User: What is the target?

Model: It is a Bacteroidales protein containing a dinitrogenase iron-molybdenum cofactor biosynthesis domain. The site spans strands, neighbouring loops and a helix.

User: Here is the target: MYRIAIASSNGENVDLHFAQAASFLIYEITKDGVDFIDDRPVVLPEKEHVHNEENMDAVIELLNDCVAVFVLKIGMRSSRQLYARGLKSFEVSYPLHHIFRTLVDNLQRGKIKVL

And the starting nanobody, numbered sequentially rather than by an antibody scheme: QVQLQESGGGLVQAGGSLRLSCAASGGTSSIYAMGWFRQAPGKEREFVAASDWILYVRYYADSVRGRFTISRDNAKNTVYLEMNSLKPEDTAVYYCAATLGSSRKILAVEGIDFWGQGTQVTVSS

Predicted starting complex, target first:
């Protein structure tokens, strides 16, 4: 089993750009289905007057138990920074149920990869 | 309109198990999620567990995670709550709940559109 983060305003669709997501929804993917874990707000350090790279450090720390993040859009630099720290990013616009069905099916088939 | 019928409550010793059932009838095609709340005497009604009908995601209160399991039977429009390792603190009236809104509305009393009558669960020490 593994955890993923979703940038969603409504819990039904991936509809938020990575840099503009105020929070991430955390789900645990198991062979038996999907468990909701929590809704994690992005809290920036008060002393940082920062562009996206320092927001990146906050997000990486926030999502340190996740293997992947699903967003509507993410910049190439941000995606590379996440990847270097073990967090894969995926740009998708499909409903969450499609993502969850695919991920659970992959685990049931013995595939450890997220996608 | 949607009607919710609970069953399976009762008296059990600490460490024991119970299985609650809630069958939905009426306009069930509009249900996004179903689940369970509970209310102990003198306390506010609190979320226990839920399953959404759309995303097939399970939700648990921290106090029951790992002890309680929610499941569903789509053909019967029914949710089940298997309660294991029961504690006296689990003593409450358990209410089936359903929401027509987004699945996450099931997590709070304010988001519930339909309630069952409740079933008593009593855990003796």
């Amino acid at each position: 089993m593994y955890r993923i983060a979703i940038a969603s305003s409504n819990g039904e669709n991936v509809d938020l750009h990575f840099a503009q997501a105020a929070s991430f929804l955390i789900y645990e993917i198991t062979k038996d289905g999907v468990d909701f874990i929590d809704d994690r707000p992005v809290v920036l350090p008060e002393k940082e007057h920062v562009h996206n790279e320092e927001n990146m450090d906050a997000v990486i720390e926030l999502l340190n138990d996740c293997v992947a993040v699903f967003v509507l859009k993410i910049g190439m630099r941000s995606s590379r920074q996440l990847y270097a720290r073990g967090l894969k990013s995926f740009e998708v616009s499909y409903p969450l149920h499609h993502i969850f069905r695919t991920l659970v099916d992959n685990l049931q088939r013995g595939k450890i990869k997220v996608l | 309109q949607v009607q919710l019928q609970e069953s399976g409550g009762g008296l059990v010793q600490a460490g024991g198990s119970l299985r609650l059932s809630c069958a939905a009838s009426g306009g069930t095609s509009s249900i996004y999620a179903m689940g369970w709340f509970r209310q102990a005497p003198g306390k506010e009604r609190e979320f226990v567990a839920a399953s959404d009908w759309i995303l097939y995601v399970r939700y648990y209160a921290d106090s029951v995670r790992g002890r309680f399991t929610i499941s569903r039977d789509n053909a019967k429009n029914t949710v089940y709550l298997e309660m294991n390792s029961l504690k006296p603190e689990d003593t409450a009236v358990y209410y089936c709940a359903a929401t027509l809104g987004s699945s996450r509305k099931i997590l709070a009393v304010e988001g519930i559109d339909f309630w069952g009558q409740g079933t008593q669960v009593t855990v003796s020490s």

How do they meet?

Model: The binder's CDR2 runs along the target strand carrying Val34 to Phe36 and reaches the helix at Leu96 and His97, while CDR3 pairs with the target's Asp39. All structures and outcomes here are model predictions, so experiments might show otherwise.

User: Would L55F+S102Y likely compromise the binder's hold?

Model: Yes, the predicted hold weakens, so the start remains the incumbent. In CDR2, Phe55 trades leucine's contacts with the target's Leu96 and His97 for Phe100 and Arg101, while the binder's Ile54 picks up His97. In CDR3, Tyr102 packs against the target's Asn10 and Glu12, which serine only grazes, and hydrogen-bonds to Glu12. These added contacts leave the decline unexplained.

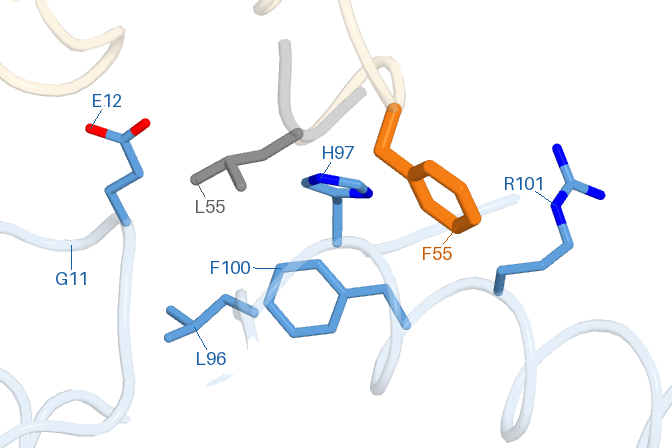
L55F is shown near the target's Leu96, His97, Phe100 and Arg101, with the old side chain gray, the new one orange and target residues blue. These views use one predicted model apiece and draw its polar contacts as dashes; the discussion ignores those that don't recur across predictions.

User: Tell me whether Y56L+S102G affects binding.

Model: It seems to: predicted binding improves, making this the incumbent. Leu56 in CDR2 only brushes the target's Val34, as tyrosine does, and Gly102 just skims Glu12. Elsewhere, the binder's framework Arg65 gains hydrogen bonds to the backbone of Phe36 and Ile37, and its Ser103 backbone bonds to Glu12. Smaller residues may let their neighbours settle closer.

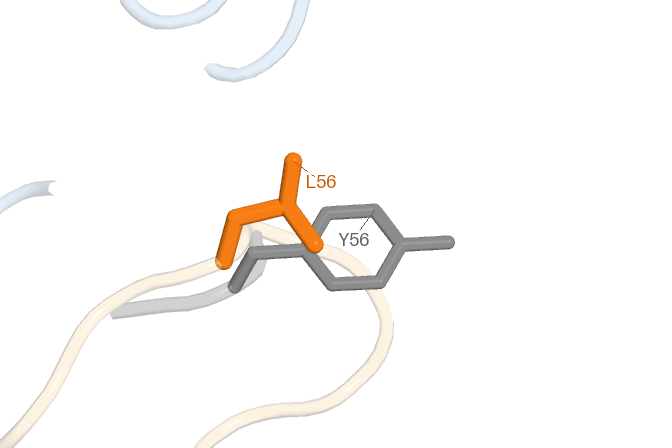
Y56L is shown, with no target residue near enough to draw.

User: True or false: Y32K+R58Q makes it a weaker binder.

Model: True, it is predicted to be weaker, and the incumbent stays. In CDR1, Lys32 loses tyrosine's faint touch on the target's Glu12. In CDR2, Gln58 keeps the backbone hydrogen bonds to Val34 and Phe36 but, being neutral, loses the salt bridge to Asp35, a plausible cost. The binder's Leu55 also leaves His97, and its Arg65 leaves Ile37.

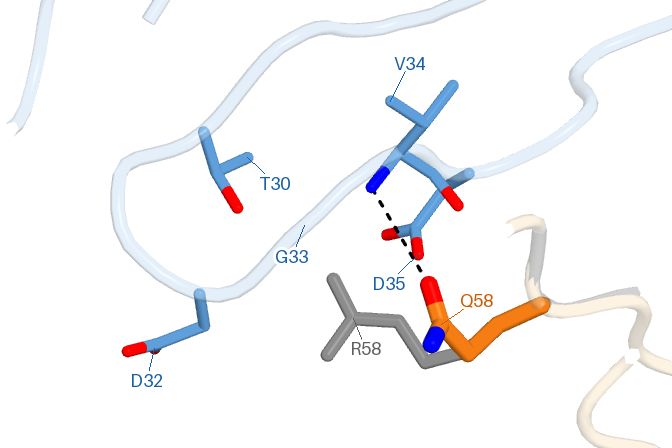
R58Q is shown beside the target's Val34 and Asp35.

User: Is K105G likely to be harmful?

Model: Yes, it is computed to harm binding and is dropped. Neither residue at this CDR3 position steadily touches the target, though the binder's Arg65 loses its bond to Ile37. Glycine may loosen the loop, but the contacts say little.

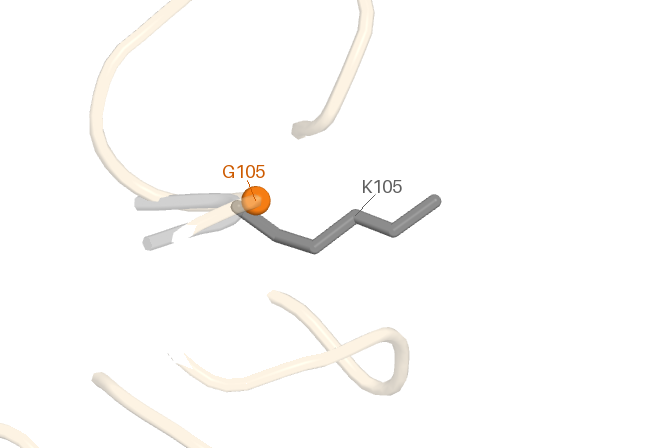
K105G is shown, with no target residue within drawing range.

User: Does L55V+R58L leave affinity intact?

Model: No, predicted affinity drops sharply, and the incumbent stands. The variant has no reliable pose, so its contacts are unknown. Chemically, valine has less reach than Leu55 toward the target's His97, and leucine cannot replace Arg58's charge opposite Asp35.

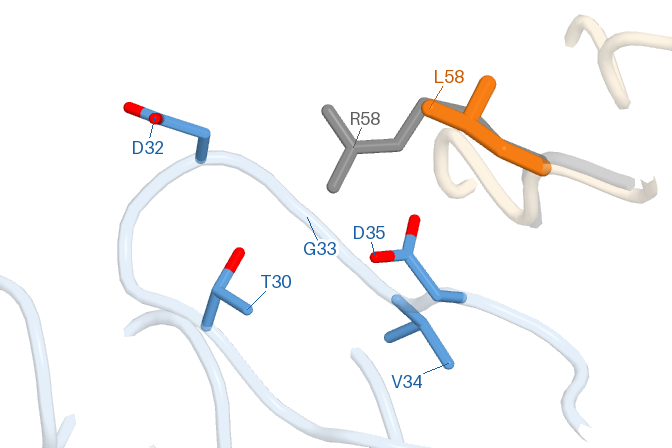
R58L is shown near the target's Val34 and Asp35.

User: What would you expect from V57W+R58N?

Model: Expect much weaker binding, again with an uncertain pose, so it is discarded. The incumbent's Val57, in CDR2, nestles among the target's Tyr27, Val34, Phe36 and Phe100. Tryptophan may be too bulky there, and Asn58 offers Asp35 no charge; either could be responsible.

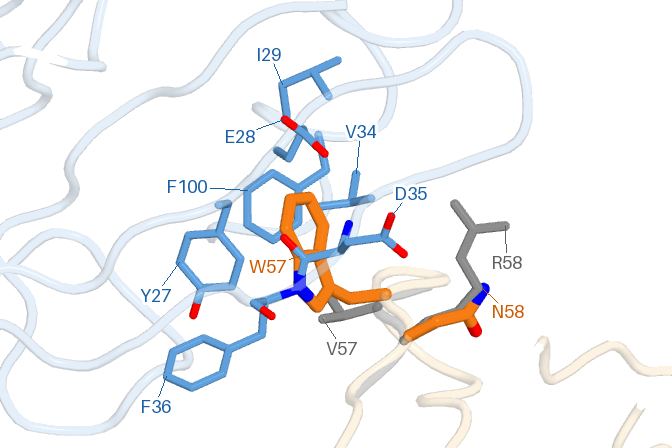
V57W+R58N is laid onto the earlier design's pose, near the target's Tyr27, Val34, Asp35, Phe36 and Phe100.

User: Would Y59N likely compromise the hold?

Model: Yes, the modelled hold weakens greatly, and Tyr59 stays. This CDR2 ring rests against the target's Phe36, which the small, polar asparagine hardly reaches. The binder also loses Arg65's bond to Ile37 and Arg104's salt bridge to Asp39, suggesting that the ring steadies the wider interface.

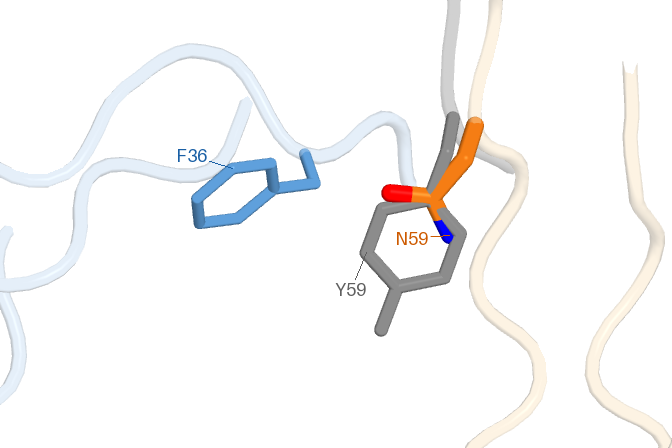
Y59N is shown beside the target's Phe36.

User: Tell me whether R104Y affects binding.

Model: It seems to: predicted binding falls steeply, so the incumbent holds. Tyr104 in CDR3 keeps arginine's packing on the target's Leu25 but forfeits the Asp39 salt bridge, and the binder's Ser103 loses its backbone bond to Glu12. Tyrosine apparently offers nothing to compensate.

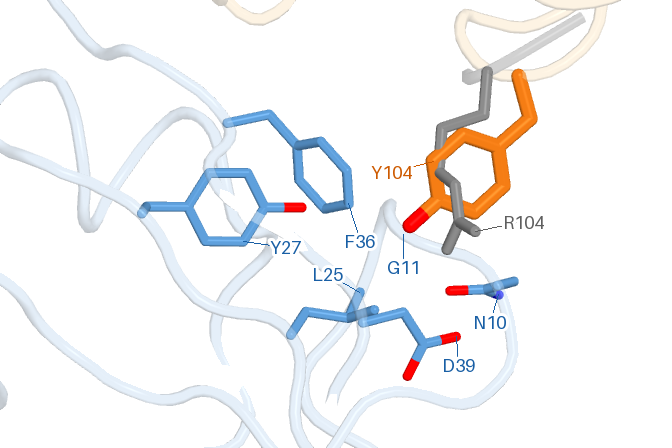
R104Y is shown with the target's Leu25, Phe36 and Asp39.

User: True or false: S103A makes it a weaker binder.

Model: False, it is predicted to bind more strongly and becomes the incumbent. Ala103 keeps the packing on the target's Gly11 and Glu12 and the backbone bond to Glu12. Serine's hydrogen bond to the Gly11 backbone disappears, as does the bond from the binder's Arg65 to Ile37. Perhaps that hydroxyl does not repay the cost of shedding water.

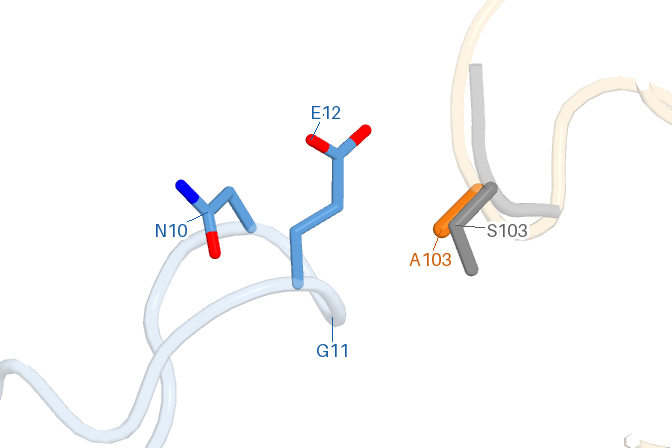
S103A is shown against the target's Asn10, Gly11 and Glu12.

User: Is R104F+A108K likely to be harmful?

Model: No, it is predicted to help, and both mutations carry forward. Phe104 gives up the Asp39 salt bridge but keeps contact with the target's Leu25 and Phe36 and adds Gly11. A nonpolar ring plausibly suits this hydrophobic patch. Position 108 in CDR3 has no stable contact before or after, though lysine could contribute indirectly.

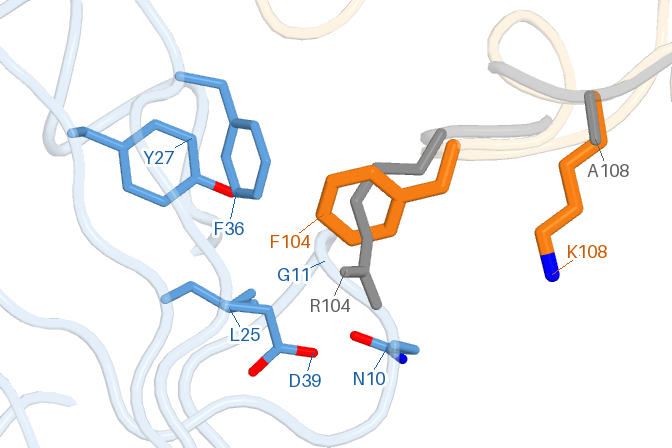
R104F+A108K is shown with the target's Gly11, Leu25, Phe36 and Asp39.

User: Does F104Y leave affinity intact?

Model: No, computed affinity drops heavily, so Phe104 remains. Tyrosine touches the same target residues, Gly11, Leu25 and Phe36, while the binder's Ala103 stops packing on Glu12. The only chemical difference is a hydroxyl, which may lack room or a partner and nudge the loop aside. That would also fit R104Y.

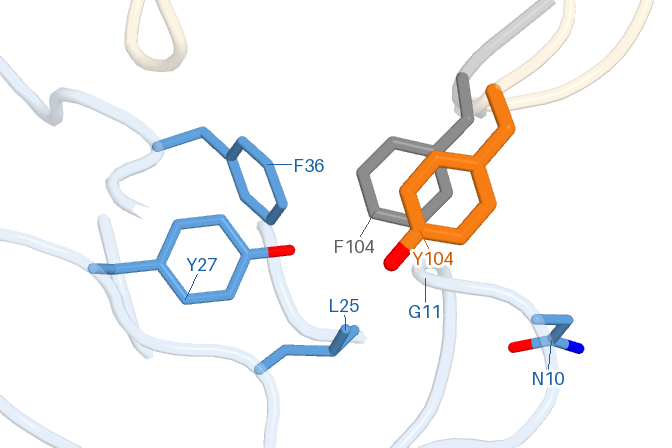
F104Y is shown among the target's Gly11, Leu25 and Phe36.

User: What would you expect from Y32R+L56R?

Model: Expect stronger binding, making this the new incumbent. Tyr32, which by now hydrogen-bonds to the target's Glu12, gives way to an arginine that forms a salt bridge there. Arg56 still only grazes Val34, and the binder's Leu55 regains Leu96. The charge pair is a plausible contributor, although the earlier Lys32 forms none, so arginine's reach or shape may matter too.

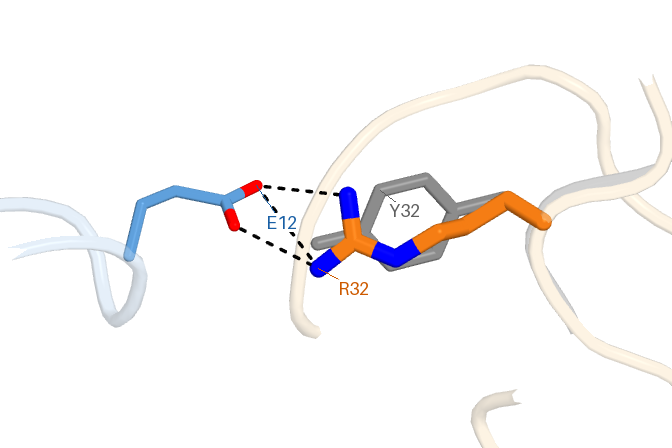
Y32R is shown beside the target's Glu12.

User: Would R32L+F104Q likely compromise the hold?

Model: Yes, the predicted loss is large, and the incumbent stays. Leu32 loses the salt bridge to the target's Glu12, and polar Gln104 swaps the ring's packing for a hydrogen bond to the Asn10 backbone. The binder's Ala103 loses Gly11 and Glu12, though its Arg65 recovers Ile37. The new hydrogen bonds seem a poor trade.

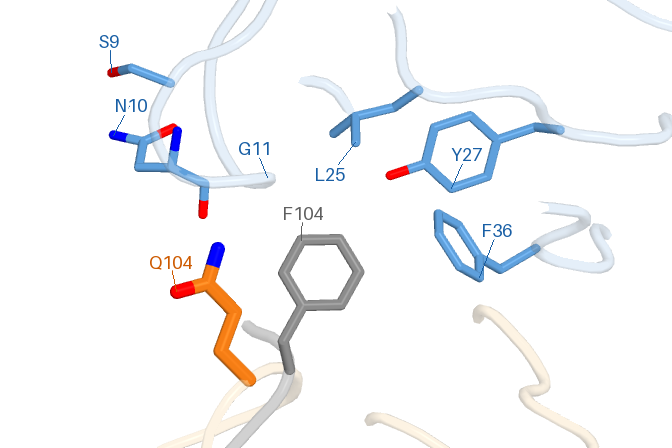
F104Q is shown with the target's Asn10, Gly11, Leu25 and Phe36.

User: Tell me whether D52N+F104L affects binding.

Model: It seems to: modelled binding weakens, so neither is kept. Position 52 in CDR2 has no steady target contact either way. Leu104 touches the target's Asn10 and Gly11 but misses Leu25 and Phe36, suggesting that hydrophobicity without the ring's reach is insufficient, though Asn52 may share the blame.

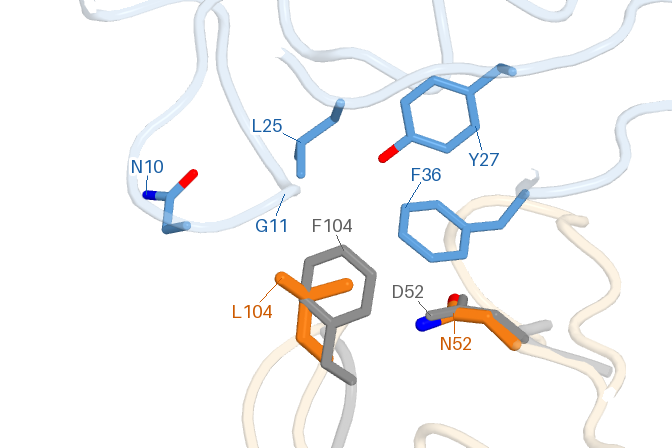
D52N+F104L is shown with the target's Asn10, Gly11, Leu25 and Phe36.

User: True or false: R32E+R58N makes it a weaker binder.

Model: True, it is predicted to be far weaker, leaving the incumbent in place. Glu32 loses the target's Glu12, which it would tend to repel. Asn58 keeps the backbone pairing but loses Asp35, and the binder's Leu55 leaves Leu96 and His97. Both acidic target residues thus lose their positive partners, a likely cause.

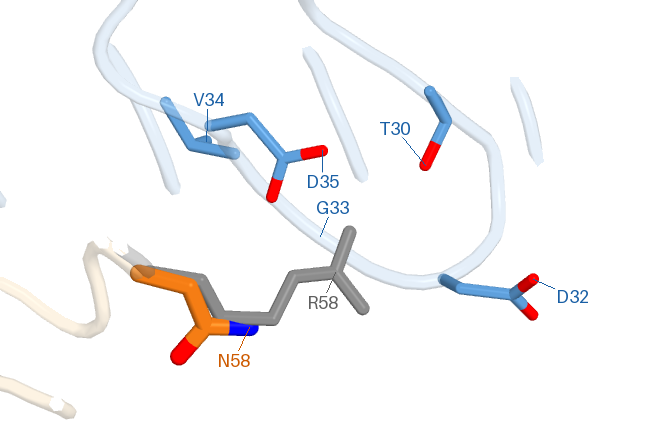
R58N is shown beside the target's Val34 and Asp35.

User: Is V57L+R58L likely to be harmful?

Model: Yes, it is predicted to be very harmful and is dropped. No dependable pose emerges. Leu57 may crowd valine's niche among the target's aromatic rings, while Leu58 cannot form a salt bridge with Asp35.

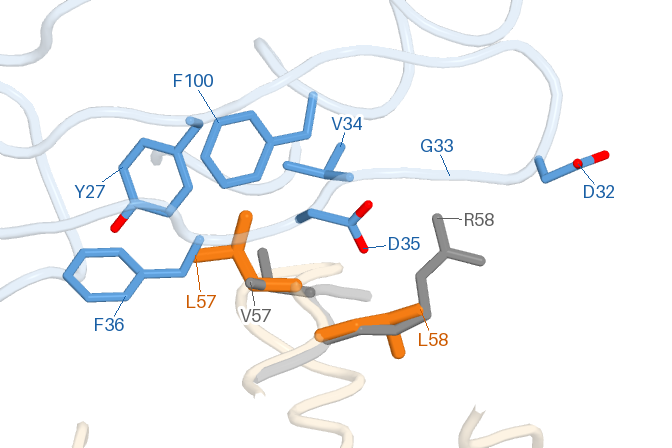
V57L+R58L is laid onto the earlier design's pose, near the target's Tyr27, Val34, Asp35, Phe36 and Phe100.

User: Which design comes out best?

Model: The incumbent from the Y32R+L56R round, with a confidently modelled interface and much stronger predicted binding than the start. Overall it carries Y32R+Y56R+S102G+S103A+R104F+A108K.

Its sequence is: QVQLQESGGGLVQAGGSLRLSCAASGGTSSIRAMGWFRQAPGKEREFVAASDWILRVRYYADSVRGRFTISRDNAKNTVYLEMNSLKPEDTAVYYCAATLGGAFKILKVEGIDFWGQGTQVTVSS

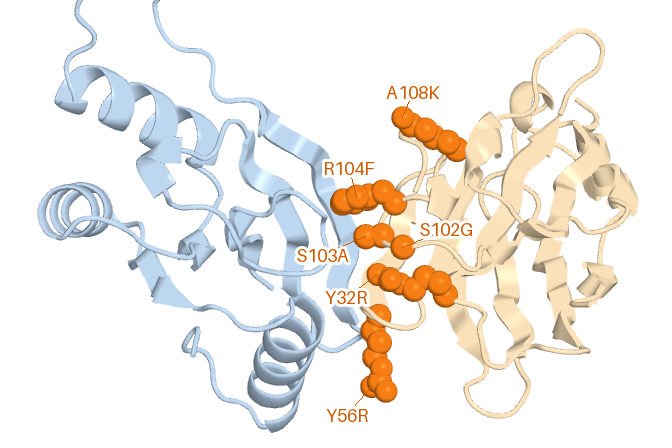
The final complex shows the target in pale blue, the binder in pale orange and side chains differing from the start as orange spheres.

User: What does this target want from a binder?

Model: The predictions favor a CDR2 that pairs backbones with the target's Val34 and Phe36, using Arg58 to engage Asp35 as well. Around it, compact Val57 fills the hydrophobic niche, Leu55 meets the helix, Tyr59 covers Phe36, and framework Arg65 bonds to Phe36's backbone. They also favor Arg32 opposite the target's Glu12, small Ala103 against Gly11 and Glu12, and Phe104 on Leu25 and Phe36.

They disfavor tyrosine at 104, asparagine at 59 and glycine at 105. Variants that remove the positive charge at 32 or 58, enlarge 57, replace Leu55, or put leucine or glutamine at 104 also fare worse, but those mutations only appear in pairs, so their individual costs remain uncertain.